Antibody variants against phosphoribosylglycinamide formyltransferase

The antibody Fv in this series covers a largely helical surface of its target, phosphoribosylglycinamide formyltransferase. On one side lie the target's N-terminus and an arginine-bearing helix. On the other, a loop runs into a second helix, where a tryptophan sits among acidic side chains.

The target sequence, which may be a single domain of the protein: MDREELFHRIRSRCLSLPGTSERISHGAPAFFIDGKKCFAQYRVNHHGDGRIALWCSAPPGMQSVLTESNPDLYFVPPYVGHLGWIGLRLDRGAEWDEIAGVLEDAYLSRAPKKYRKPPG

The starting heavy and light chains: VH: QVQLVQSGAEVKKPGASVKVSCKASGYTSNTHSMHWVRQAPGQGLEWMGRILQSSINTKYAPRLQDRVTMTRDTSTSTVYMELSSLRSEDTAVYYCARFADTENGAYAVWGQGTTVTVSS VL: DVVMTQSPLSLPVTLGQPASISCKSSQSLVPVGGYSDVNWFQQRPGQSPRRLIYFNSKRDSGVPDRFSGSGSGTDFTLKISRVEAEDVGVYYCMQSWFVKPTFGQGTRLEIK

Residues are numbered sequentially along each chain, without an antibody numbering scheme, and those marked heavy or light belong to the binder. Every structure and binding effect here is computed, not measured.

In the starting model, heavy CDR-H1 and CDR-H2 meet the target's Glu95, Asp97, Glu98 and Glu104 with hydrogen bonds and salt bridges. CDR-H3 reaches target Met1 and Trp96, while the light chain lies against target Arg9, Ser12 and Arg13. Each round mutates the best design so far, the incumbent, and is ranked against it.

1. What does tyrosine in place of heavy Thr102 do? It gives a poorer predicted binder. The threonine, in CDR-H3, rests against target Met1 and Trp96. The variant cannot be placed on the target with confidence, so its contacts are unknown, but an aromatic ring may be too bulky for this spot. The starting design remains the incumbent.

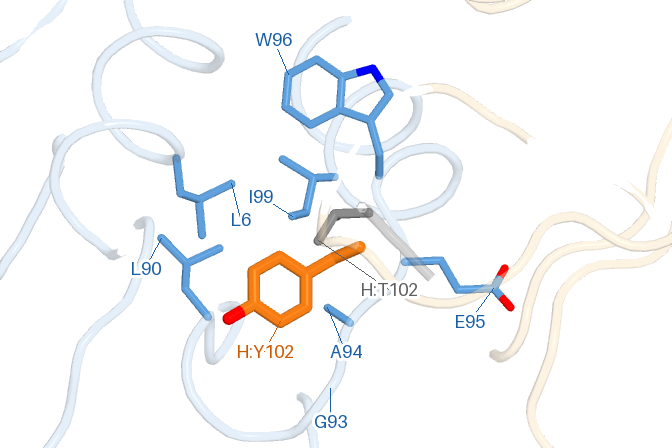
Tyrosine in place of heavy Thr102, with the old side chain gray, the new one orange, and target residues including Ala94, Glu95 and Trp96 blue. Each close-up shows one of several predicted models, with close polar atoms joined by dashes; some don't hold up in repeat predictions, and the text doesn't count them.

2. How does aspartate in place of heavy Gln53 fare? The calculation strongly disfavors it. This CDR-H2 glutamine hydrogen-bonds to the backbone of target Glu95, lies against Glu95 and Glu98, and bonds to Glu98 through its own backbone. No reliable pose emerges for the variant. Aspartate is shorter, lacks the amide hydrogen-bond donor and brings a negative charge toward the glutamates, any of which could contribute. Glutamine stays.

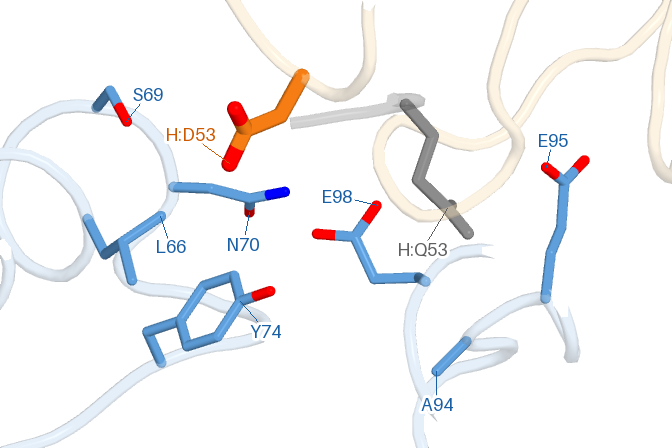
Aspartate in place of heavy Gln53, laid onto the earlier design's pose beside target Asn70, Glu95 and Glu98.

3. What about serine in place of heavy Thr102? The mutation is predicted to be harmless, ranking about level with the incumbent. Where threonine sits against target Met1 and Trp96, serine only grazes those residues and Arg9. A framework contact between heavy Pro62 and target Gly120 also disappears. Neither that contact nor the threonine's methyl group seems to matter much in this pose, but with no gain, the incumbent stands.

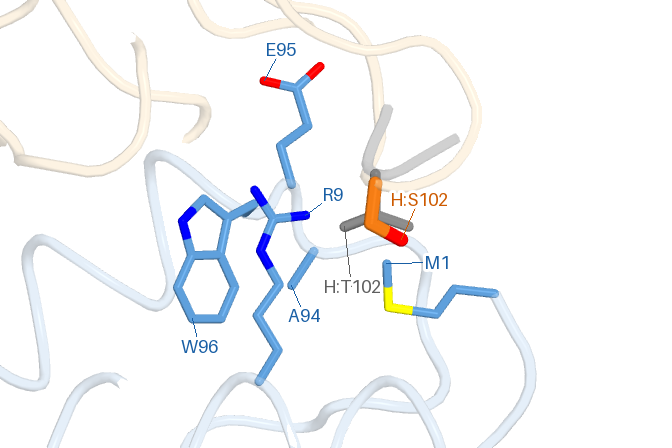
Serine in place of heavy Thr102, with target Met1, Arg9 and Trp96.

4. What happens with methionine in place of heavy Ser33? The modelled interaction gets weaker. In CDR-H1, the serine hydrogen-bonds to target Glu95 and Asp97, and its backbone also bonds to Glu95. The variant's position on the target is uncertain, though a long, nonpolar side chain is plausibly a poor substitute for a hydroxyl between carboxylates. The mutation is dropped.

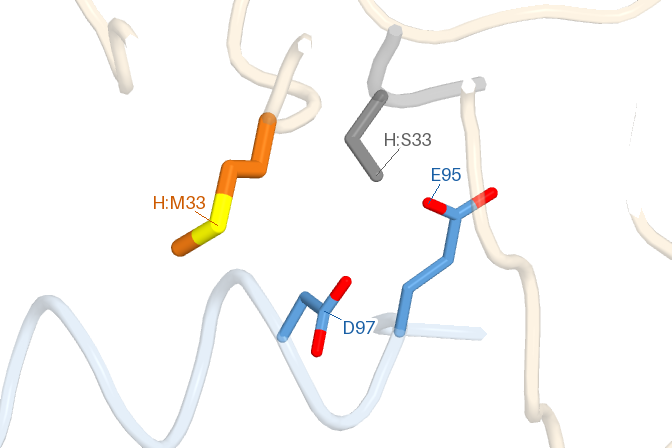
Methionine in place of heavy Ser33, with target Glu95 and Asp97.

5. What comes of pairing phenylalanine in place of heavy Ile56 with asparagine in place of heavy Lys59? The predicted effect is strongly negative. Both positions are in CDR-H2, where the isoleucine touches target Val65 and the lysine forms a salt bridge with target Glu104. Neutral asparagine cannot make that bridge, and the ring may fit less well than the branched chain. Without a trustworthy pose or a test of either mutation alone, the blame cannot be divided. Neither is kept.

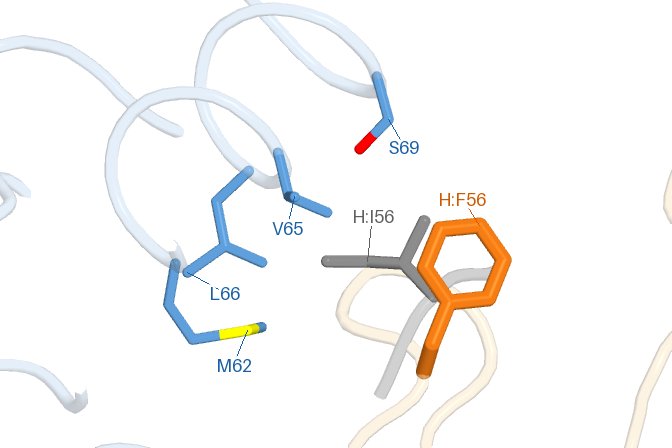
Phenylalanine in place of heavy Ile56, with target Met62, Val65, Leu66 and Ser69.

6. How does arginine in place of heavy Ser33 compare? This variant is a far poorer predicted binder, and serine stays. A positive charge might seem a natural partner for target Glu95 and Asp97, but serine bonds to them at short range. Arginine probably needs more room than the position offers, although the model settles on no dependable pose to confirm it.

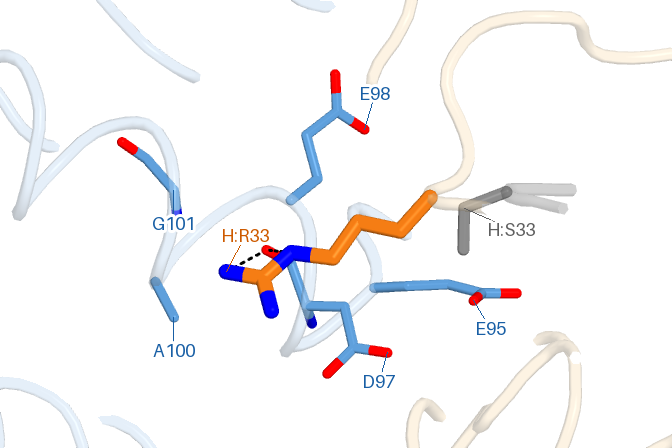
Arginine in place of heavy Ser33, with target Glu95, Asp97 and Glu98.

7. What follows from valine in place of heavy Gln53 together with isoleucine in place of heavy Thr102? The modelled interaction gets much weaker. Both mutations exchange a polar side chain for a branched hydrocarbon, one at the hydrogen bond to the target's Glu95 backbone and the other beside target Met1 and Trp96. The new contacts cannot be read with any certainty, and this round alone does not separate the two effects. The incumbent is unchanged.

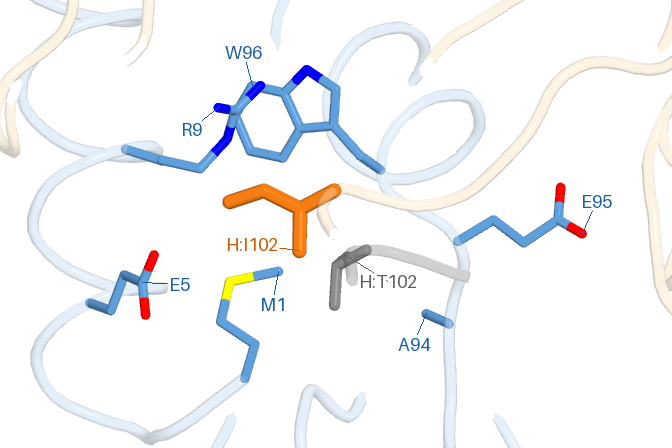
Isoleucine in place of heavy Thr102, with target Met1, Arg9, Glu95 and Trp96.

8. And valine in place of heavy Gln53 on its own? It is predicted to be harmful, though less so than the pair. The pose is again unresolved, but valine, like aspartate, cannot donate a side-chain hydrogen bond to the backbone of target Glu95, which suggests that glutamine's reach and amide matter. The comparison also implies that isoleucine at heavy 102 adds a cost, at least alongside this valine. Glutamine is retained.

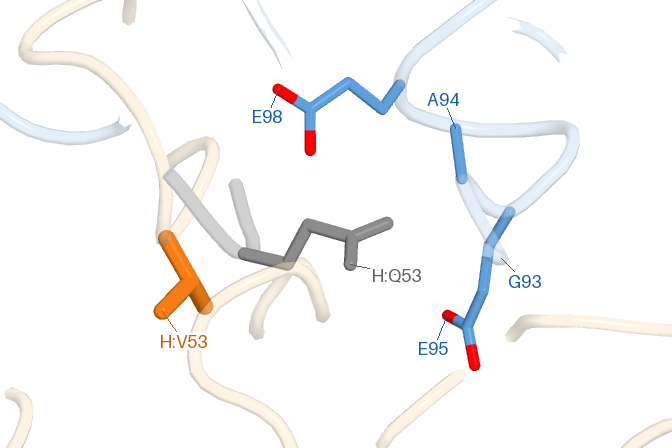
Valine in place of heavy Gln53, with target Gly93, Ala94, Glu95 and Glu98.

9. What is the effect of glycine in place of heavy Ser33? It is disfavored by the calculation and set aside. There is no firm model of the complex, but glycine cannot crowd its neighbors, so bulk alone does not explain the results at this position. Loss of the hydroxyl's bonds to target Glu95 and Asp97 is a likely cause, perhaps along with a more flexible loop.

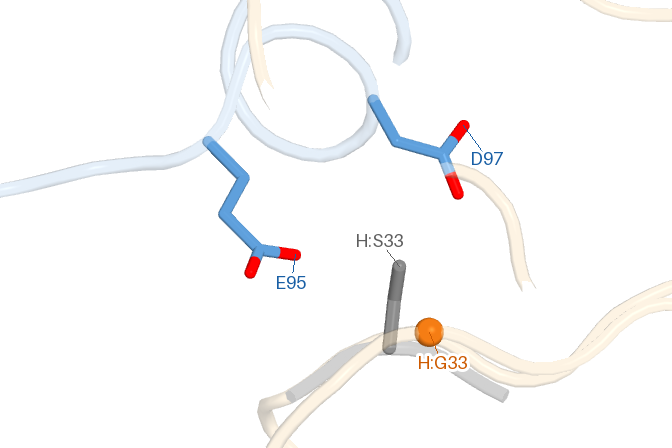
Glycine in place of heavy Ser33, with target Glu95 and Asp97.

10. Where does aspartate in place of heavy Ser33 rank? Far below the incumbent, as a much poorer predicted binder. Its contacts are undetermined, but a carboxylate would be expected to repel target Glu95 and Asp97, the very residues that serine bonds to. Taken together, the variants here point to a need for a small hydrogen-bond donor. The starting design carries on.

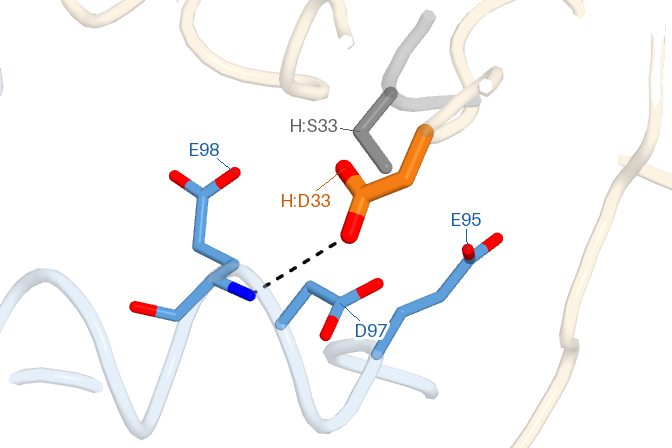
Aspartate in place of heavy Ser33, with target Glu95, Asp97 and Glu98.

11. What does leucine in place of heavy Glu103 do? The predicted effect is strongly positive, and the variant becomes the incumbent. The CDR-H3 glutamate touches target Met1 and hydrogen-bonds to its backbone, whereas leucine nestles among target Asp2, Arg3, Leu6 and Asp91. A nonpolar side chain probably suits Leu6 while avoiding repulsion from the aspartates. The whole pose shifts as well. Heavy Asp101 gains a backbone-to-backbone hydrogen bond with target Trp96, and heavy Thr102 meets target Gly93 and Ala94. In exchange, heavy Ile56, heavy Phe99 and light Val32 lose touch with target Val65, Asp97 and Arg9, respectively.

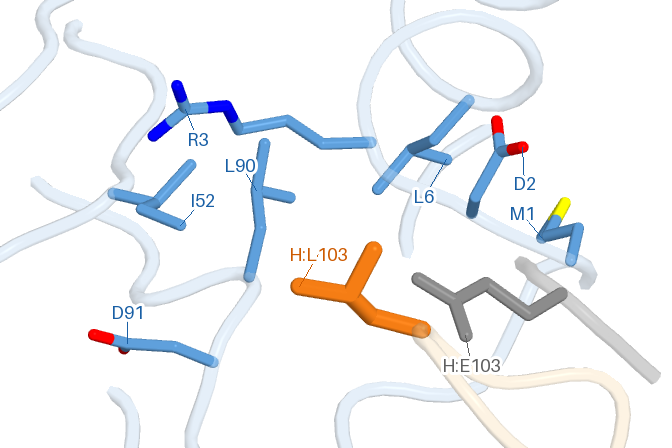
Leucine in place of heavy Glu103, with the old binder laid onto the new pose near target Met1, Asp2, Arg3, Leu6 and Asp91.

12. How does aspartate in place of light Pro31 fare? The modelled interaction gets stronger, so the mutation joins heavy Leu103 in the incumbent. The CDR-L1 proline only brushes target Ser12, while aspartate makes fuller contact. Across the interface, heavy Gln53 gains hydrogen bonds to the backbones of target Gly93 and Glu95 and settles against Glu95, compared with the previous incumbent. A polar side chain may suit this helix face, or removing proline may let the loop adjust. The local contact does not explain the distant changes.

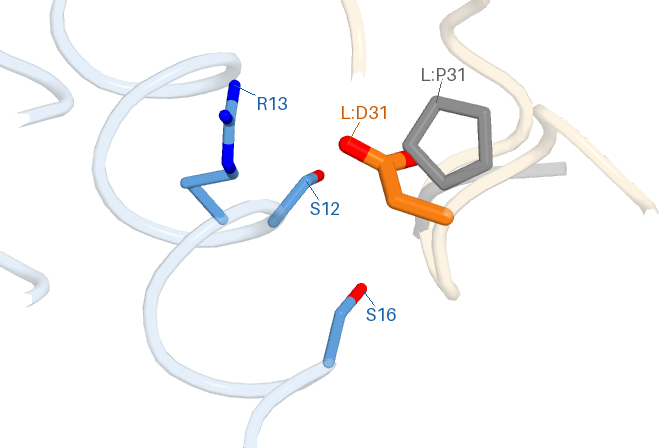
Aspartate in place of light Pro31, with target Ser12, Arg13 and Ser16.

13. What about glycine in place of heavy Leu52, combined with aspartate in place of heavy Asn104? The pair is favored by the calculation, and both are carried forward. In CDR-H2, leucine lies against target Asp97 and Glu98, while glycine scarcely reaches Glu98. In CDR-H3, aspartate keeps asparagine's backbone-to-backbone bond with target Met1. Heavy Arg50 gains salt bridges to target Glu95 and Glu98 and a contact with Asp97, although heavy Ser54 loses a hydrogen bond to target Glu98 and light Val32 leaves target Ser12. Removing leucine may open the arginine's path to the acidic patch, but neither mutation is tested alone, so neither can take the credit.

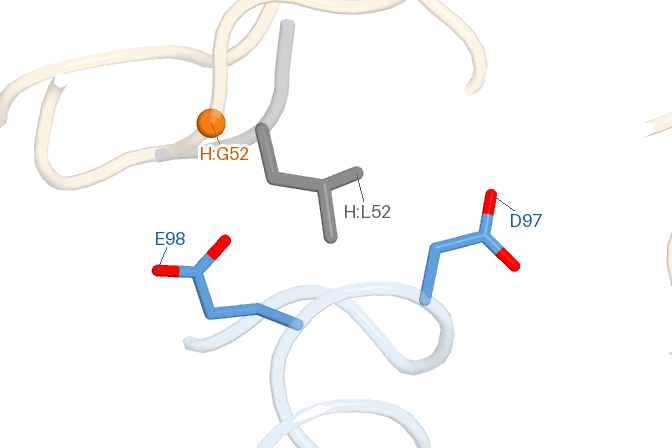
Glycine in place of heavy Leu52, with target Asp97 and Glu98.

14. What happens with tryptophan in place of heavy Leu103? It is predicted to be very harmful, and leucine stays. Tryptophan keeps the contacts with target Arg3 and Leu6 and reaches Ile52, but gives up Asp2 and Asp91. Heavy Arg50 trades its salt bridge with target Glu95 for one with Asp97, and light Asp37 gains one with target Arg9. Meanwhile, heavy Thr102 parts from target Ala94, and light Val32 from target Leu15. The large ring may unsettle the wider fit, though this mix of gains and losses does not fully explain so large a drop.

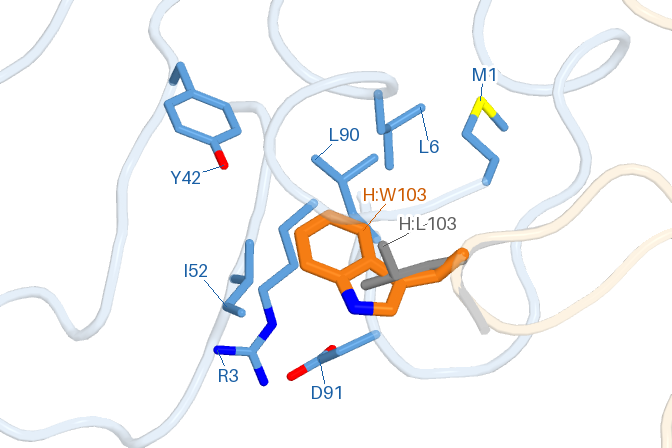
Tryptophan in place of heavy Leu103, with target Arg3, Leu6, Ile52 and Asp91.

The top-ranked variant is that of round 13, a far better predicted binder than the start, with a confidently modelled interface. It carries heavy Gly52, Leu103 and Asp104, together with light Asp31.

Its sequences: VH: QVQLVQSGAEVKKPGASVKVSCKASGYTSNTHSMHWVRQAPGQGLEWMGRIGQSSINTKYAPRLQDRVTMTRDTSTSTVYMELSSLRSEDTAVYYCARFADTLDGAYAVWGQGTTVTVSS VL: DVVMTQSPLSLPVTLGQPASISCKSSQSLVDVGGYSDVNWFQQRPGQSPRRLIYFNSKRDSGVPDRFSGSGSGTDFTLKISRVEAEDVGVYYCMQSWFVKPTFGQGTRLEIK

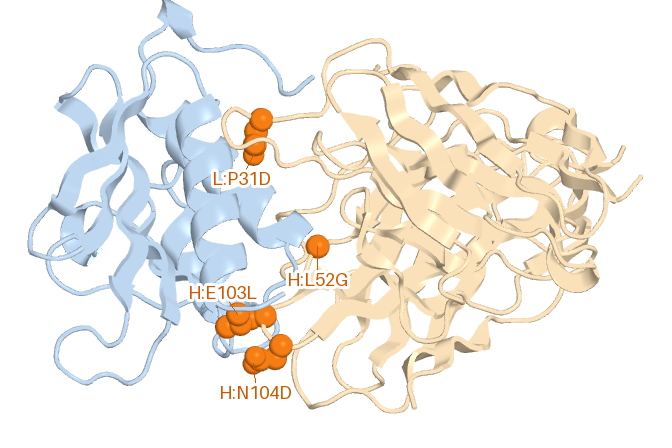
The whole final complex, with the target pale blue, the binder pale orange and the side chains that differ from the start as orange spheres.

At the target's acidic patch around Glu95 and Glu98, the predictions favor hydrogen-bond donors of suitable length: a small serine at heavy 33 and a longer glutamine at heavy 53. Heavy Arg50 and Arg98 supply salt bridges in the final model. Glycine at heavy 52 and aspartate at heavy 104 are supported only as a pair.

Near the target's N-terminus, the predictions favor a medium-sized nonpolar residue, leucine, at heavy 103, and aspartate over proline at light 31, facing target Ser12. Light Tyr35, Phe55 and Trp97 also line this helix in the model, though no round tests them. Heavy 102 appears to suit a small polar side chain, with threonine and serine about equal in the starting design.

The calculations argue against acidic residues at heavy 33, 53 and 103, against losing the donor at heavy 33 or 53, and against large rings at heavy 102 or 103. They also favor keeping heavy Ile56 and Lys59 over the phenylalanine and asparagine pair. Even a complementary charge is disfavored when it comes as arginine at heavy 33, so on this surface a side chain's size appears to matter along with its charge.